# Single changes to a minibinder against RaiA

The target is the ribosome-associated translation inhibitor RaiA from Alphaproteobacteria.

Target sequence: MTIPLEIHFHGLEKSDAVENRIREKFAKLERHFDRMSHCRVVVEAPHRSPQKPKVFQVKIEISVPGRQALVITQEREGTKANEDLSLAIRDAFEAAQRHVDAMAEKLSSRVKSERGRRRPKPDTQADL

Starting binder: GVYFEAEKHEDGSLDVVAIFFADPDDGKQIVINQMRGLKSSYKRAPKRLERMMRRNGASDEDVRIAVSELRRFLRKLQ

This is the structural model for those sequences.
Amino acid sequence: MTIPLEIHFHGLEKSDAVENRIREKFAKLERHFDRMSHCRVVVEAPHRSPQKPKVFQVKIEISVPGRQALVITQEREGTKANEDLSLAIRDAFEAAQRHVDAMAEKLSSRVKSERGRRRPKPDTQADL
Amino acid sequence: GVYFEAEKHEDGSLDVVAIFFADPDDGKQIVINQMRGLKSSYKRAPKRLERMMRRNGASDEDVRIAVSELRRFLRKLQ
Repeated sequence: MTIPLEIHFHGLEKSDAVENRIREKFAKLERHFDRMSHCRVVVEAPHRSPQKPKVFQVKIEISVPGRQALVITQEREGTKANEDLSLAIRDAFEAAQRHVDAMAEKLSSRVKSERGRRRPKPDTQADL
Repeated sequence: GVYFEAEKHEDGSLDVVAIFFADPDDGKQIVINQMRGLKSSYKRAPKRLERMMRRNGASDEDVRIAVSELRRFLRKLQ
């Protein structure tokens, strides 16, 4: 059963190539973590100000029944718009996968009651 | 609470992650804010992190903690 996936573009034209990229990454995530009830992806282009760096924003919002929603927001600073957007999408979905894995692990073990830990182990090295 | 991580890579790029609960009274969302590939704007990074966190519903306390940690990290790089 395929869950609903919404894809929104803000400040840039809808692109079949980008949308297909997102759907490919989403399919991989859904196969890995099948407890999602909804997923929403927003891609936002940077402002066209020459004084500000080009920063693409990718937001992934994942709803999980009976649990807190996960919201990943990814900014990527770069100079090559197409490559930077593709990398931002990759980075966002890799973060999503790491954090759904962490959620699944904590659900099988309720030992940890702490929230807002300063340094969880290897997630910080996000080897992309 | 808020979780904070930062890493500087050999190419000079900076990655920053903050993880917090949005709507702490409700506990409905866990937010992961990531800024990756920062090369030219280290000095603006704390204000960018603050803006991202506030835009995504972080409490004032969580923002202050994360921004303070980021400023401390940046000082160690000098």

All structures and outcomes described here are computed predictions, and none has been tested at the bench.

1. The first candidate changed Lys28 to Tyr in the binder's third strand, where the lysine's backbone hydrogen-bonded to target Ala69. The modelled interface deteriorated, and the starting design remained the reference. The binder moved, the bond disappeared, and the tyrosine only grazed the target, while binder Gln34 and Arg36 lost packing against target Gln74 and Asp91, respectively. The bulky ring may have unsettled the strand pairing.

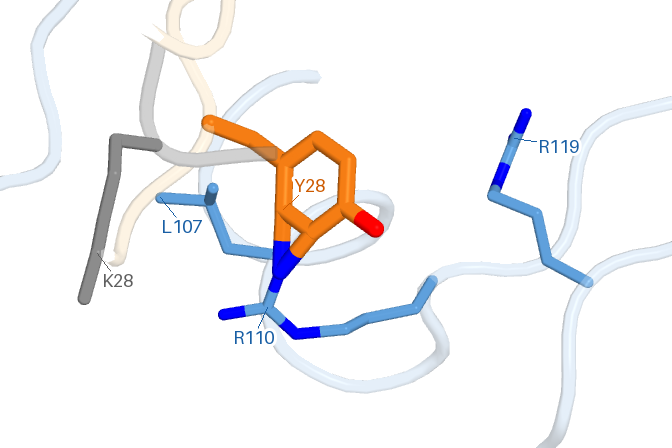
Lys28 to Tyr near target Leu107, Arg110 and Arg119, with the old side chain gray, the new one orange and target residues blue. Dashes in these pictures mark polar contacts in a single prediction; the text counts only contacts that most of the models share.

2. Gln34 to Leu replaced a third-strand residue that paired its backbone with target Thr73 and Glu75, and both hydrogen-bonded to and lay against target Gln74. The modelled interface deteriorated sharply, leaving no reliable placement for the binder. Leucine has no polar side-chain group, so the likely cost was the bond to Gln74.

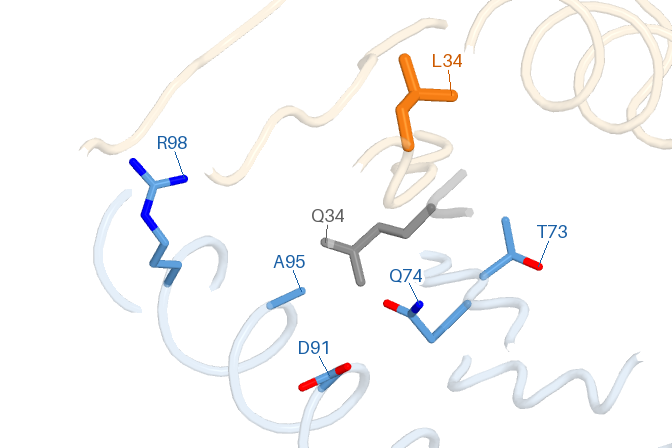
Gln34 to Leu, with target Thr73, Gln74, Asp91 and Arg98.

3. In the binder's second strand, Ile19 to Pro altered a residue that just brushed target His99. This candidate's modelled interface deteriorated. The proline made no consistent target contact, the binder shifted, and its Leu38 left target Glu77. Proline lacks a backbone NH and probably distorted the binder's own sheet.

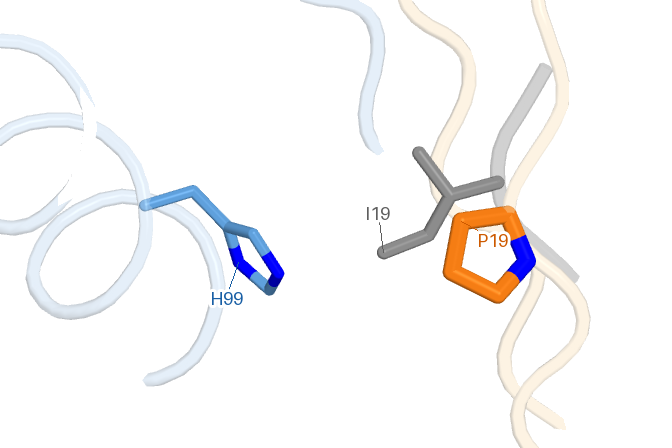
Ile19 to Pro, with target His99.

4. Tyr3 to Trp enlarged a first-strand aromatic that had only glancing contact with Pro120 and Thr124 in the target's tail. The modelled interface was essentially unchanged, and the reference stood. Tryptophan skimmed target Arg117 and Arg119 instead, suggesting that neither ring had a real pocket to fill.

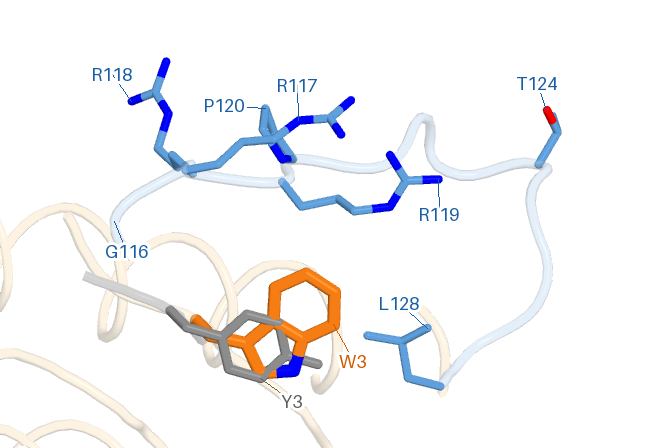
Tyr3 to Trp, with target Arg117, Arg119, Pro120 and Thr124.

5. Ile32 to Gln came midway along the third strand, where isoleucine paired its backbone with target Val71 and Thr73 and nestled against target Ile72 and His99. A large deterioration of the modelled interface followed, and the binder could not be placed with confidence. A polar amide probably could not replace hydrophobic packing where the target's strand meets its helix.

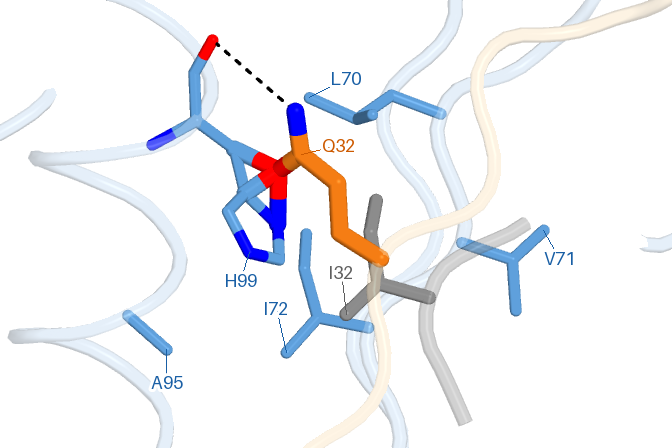
Ile32 to Gln, with target Leu70, Ile72, Ala95 and His99.

6. Ile32 to Gly removed that same side chain from against target Ile72 and His99. The modelled interface deteriorated severely, again without a dependable binding position. Glycine offers nothing to bury and makes a strand more flexible. Together with the glutamine result, this suggested that the site needed nonpolar bulk.

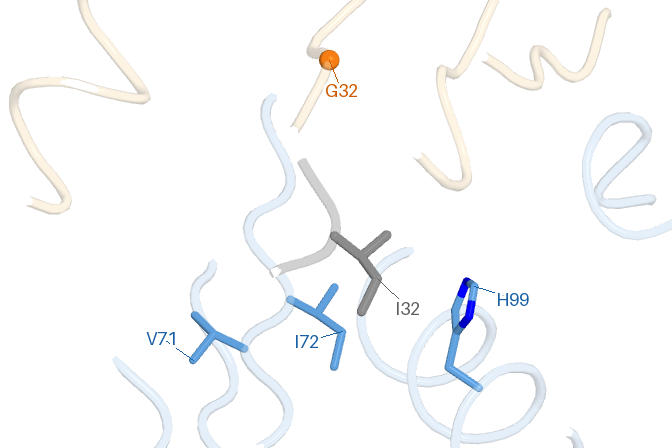
Ile32 to Gly, overlaid on the reference pose, with target Val71, Ile72 and His99.

7. Ile30 to Asn altered the neighbour on the same face of the strand, which rested on target Gln68 and Leu70 and made backbone hydrogen bonds to target Ala69 and Val71. Here the modelled interface deteriorated greatly, and no trustworthy arrangement emerged. Short, polar asparagine was presumably a poor cover for Leu70.

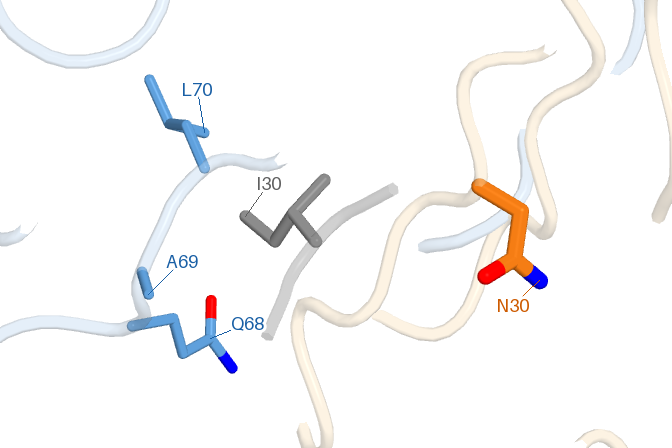
Ile30 to Asn, overlaid on the reference pose, with target Gln68, Ala69 and Leu70.

8. Lys28 to Val returned to the binder residue whose backbone paired with target Ala69. The modelled interface held about level, so the change was not kept. Valine preserved the pairing as the binder shifted. Binder Asp26 gained a salt bridge to target Arg67, but Arg36 lost its packing with target Asp91, and Leu38 and Arg48 lost target Glu77. Given the tyrosine result, keeping the backbone bond seemed more important here than keeping the charge.

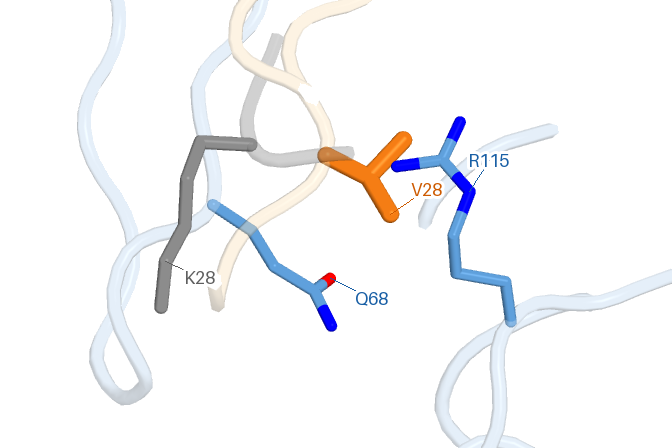
Lys28 to Val, with target Gln68 and Arg115.

9. Ile30 to Pro again replaced the binder residue that covered target Leu70 and paired with target Ala69 and Val71. The modelled interface deteriorated drastically, and the binder's position became uncertain. Proline cannot donate a backbone hydrogen bond, so it probably interrupted the sheet shared by the two proteins.

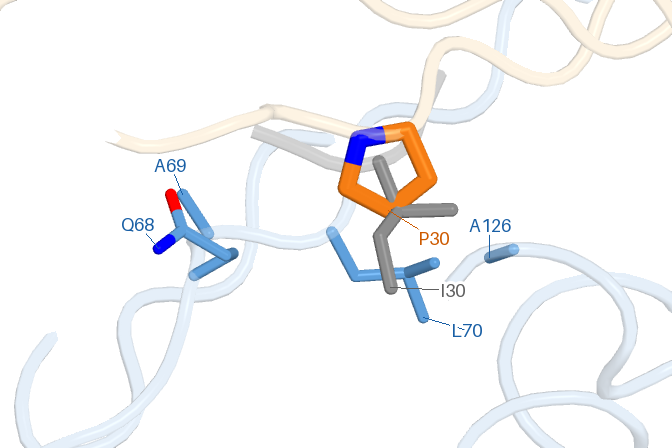
Ile30 to Pro, with target Gln68, Ala69 and Leu70.

10. Gln34 to Phe put an aromatic ring in place of the binder amide beside target Gln74. As with leucine, the modelled interface deteriorated heavily and no convincing complex formed. Extra hydrophobic surface apparently could not substitute for hydrogen bonding in a polar area near target Asp91 and Arg98.

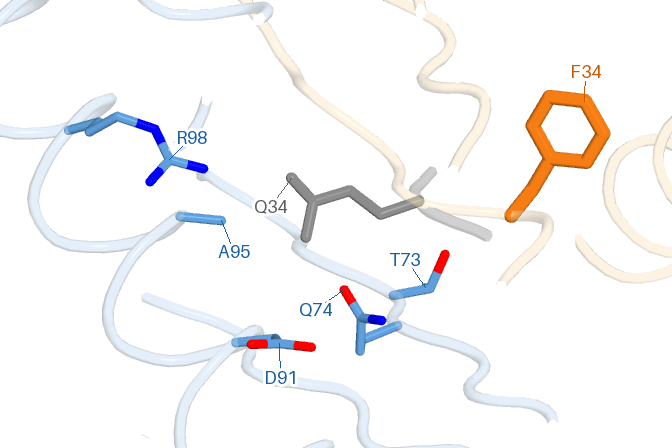
Gln34 to Phe, overlaid on the reference pose, with target Gln74, Asp91 and Arg98.

11. Ile19 to Gln revisited the second-strand residue lightly touching target His99. There was little change in the modelled interface, and the reference stayed. Glutamine kept that faint contact, although binder Leu38 again left target Glu77. Proline's penalty therefore more likely came from its backbone than from losing either the isoleucine or the Leu38 contact.

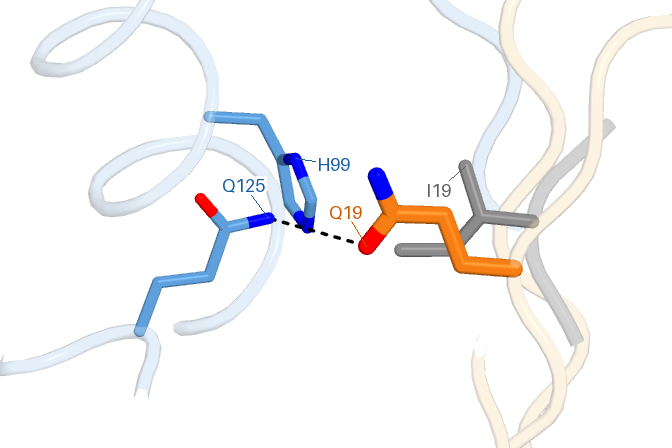
Ile19 to Gln, with target His99 and Gln125.

12. Ile30 to Leu moved the branch point of the binder side chain lying against target Gln68 and Leu70. The modelled interface improved, and this candidate became the reference. Leucine kept the backbone bonds to target Ala69 and Val71 and the packing with Leu70, but gave up Gln68. Unlike asparagine or proline, it offered both a hydrophobic side chain and a normal backbone. It may have fitted Leu70 better than isoleucine, though no new contact explained the gain.

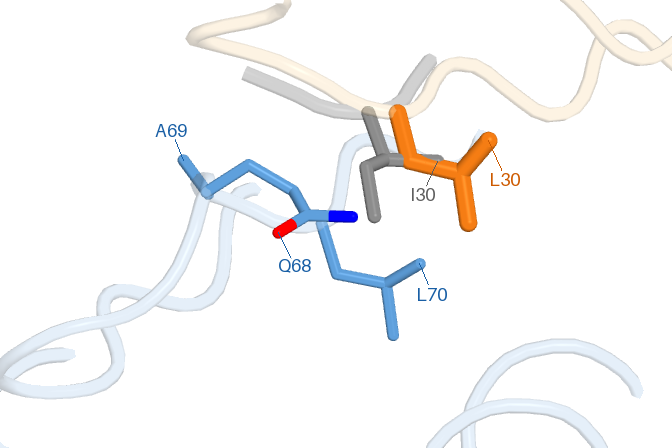
Ile30 to Leu, with target Gln68, Ala69 and Leu70.

13. On the Leu30 reference, Gln34 to Asn shortened the side chain hydrogen-bonded to target Gln74. The modelled interface deteriorated, though less than it had with the nonpolar replacements. Asparagine retained glutamine's contacts, but the binder shifted, taking its Arg36 away from the like charge of target Arg98. These contacts did not account for the decline; perhaps the shorter amide reached Gln74 only from a less favorable position.

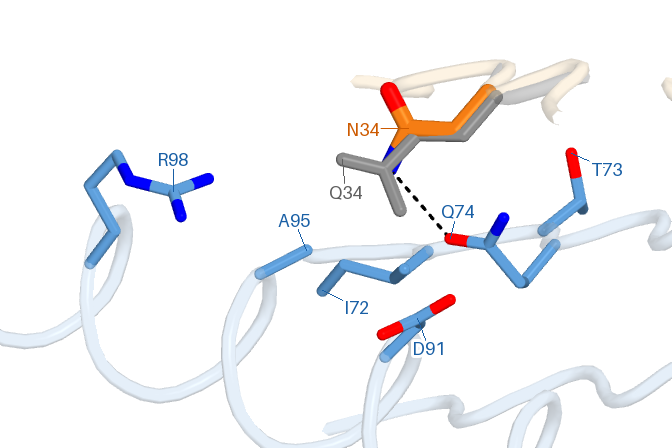
Gln34 to Asn, with target Thr73, Gln74, Asp91 and Arg98.

14. Phe21 to Leu trimmed a second-strand side chain that leaned against target Gln68. The modelled interface stayed much the same, and phenylalanine was retained. Leucine made only slight contact with Gln68, implying that this peripheral packing contributed little.

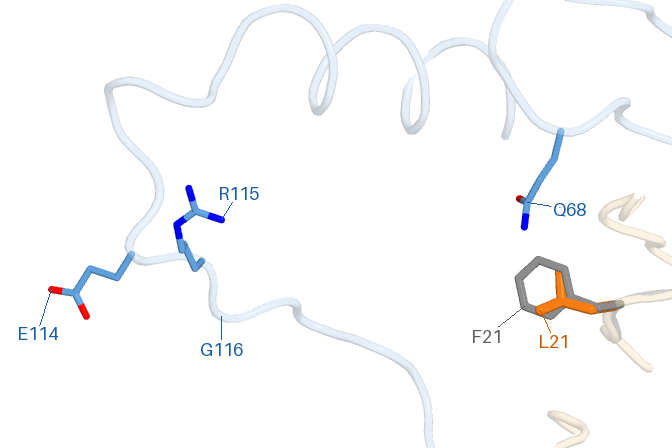
Phe21 to Leu, with target Gln68, Glu114 and Arg115.

15. Asn33 to Met replaced a third-strand residue hydrogen-bonded to target Thr73. The modelled interface neither improved nor deteriorated appreciably, leaving the reference in place. The binder moved, and both the methionine and binder Asn56 settled against Thr73. Meanwhile, binder Val31, Ile32 and Met52 lost packing with target Val71, Ile72 and Thr73, respectively. The gains and losses appeared to cancel.

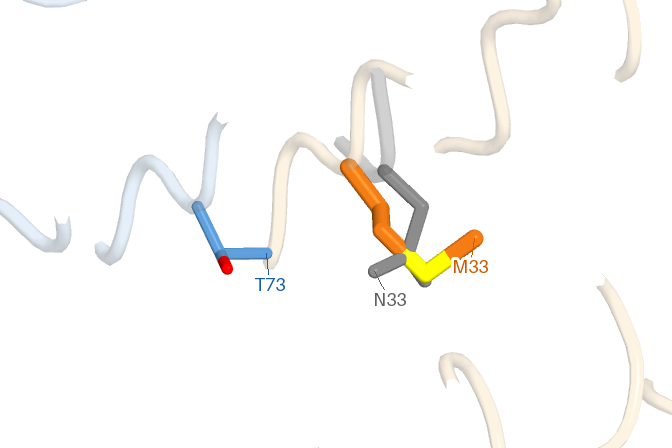
Asn33 to Met, with target Thr73.

16. Gly37 to Val added a side chain at the end of the third strand, where glycine had been in marginal contact with target Glu77. The modelled interface improved greatly, making this candidate the reference. Valine itself had no consistent target contact, but the binder repositioned. Its Arg36 left target Arg98 to lie against target Arg76, and its Arg51 gained a salt bridge to target Glu75, while its Ser40 lost a hydrogen bond to Glu77. The benefit was probably indirect, with a strand-favoring residue steadying a flexible stretch of backbone.

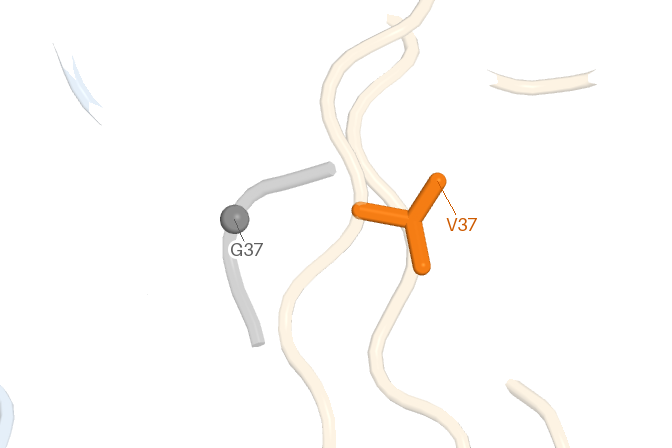
Gly37 to Val, with no target residue close enough to be drawn.

The best design combined Ile30 to Leu with Gly37 to Val, and its confidently modelled interface was greatly improved over the start.

Final binder: GVYFEAEKHEDGSLDVVAIFFADPDDGKQLVINQMRVLKSSYKRAPKRLERMMRRNGASDEDVRIAVSELRRFLRKLQ

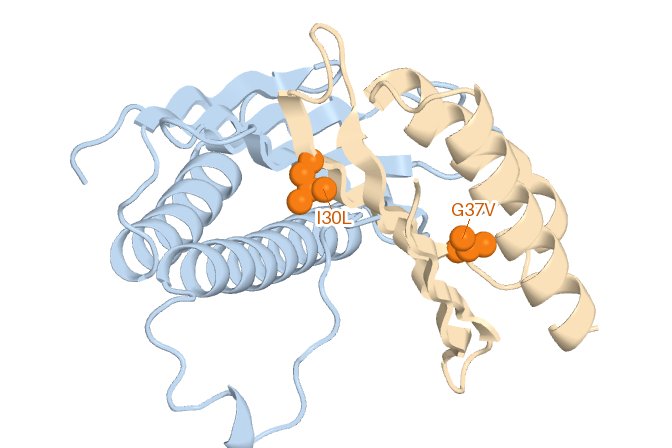
The final complex, with the target pale blue, the binder pale orange and the changed side chains as orange spheres.

For this target, the predictions favor a binder strand paired backbone to backbone with target Ala69, Val71, Thr73 and Glu75. Along it, they favor a hydrophobic side chain at binder position 30, preferably leucine, against target Leu70; isoleucine at 32 against target Leu70, Ile72 and His99; and glutamine at 34 to hydrogen-bond with target Gln74. Valine is preferred to glycine at 37, apparently for its effect on the binder's shape. In the final model, the binder's helix adds salt bridges from Arg48 to target Glu75 and Glu77, Arg51 to Glu75, and Arg55 to Glu44, although these arginines were never varied.

Binder positions 3, 19, 21, 28 and 33 each tolerated a replacement without gain. The predictions weigh against proline in the binder's sheet, a bulky aromatic at 28, polar residues at 30 or 32, glycine at 32, and a nonpolar or shortened side chain at 34.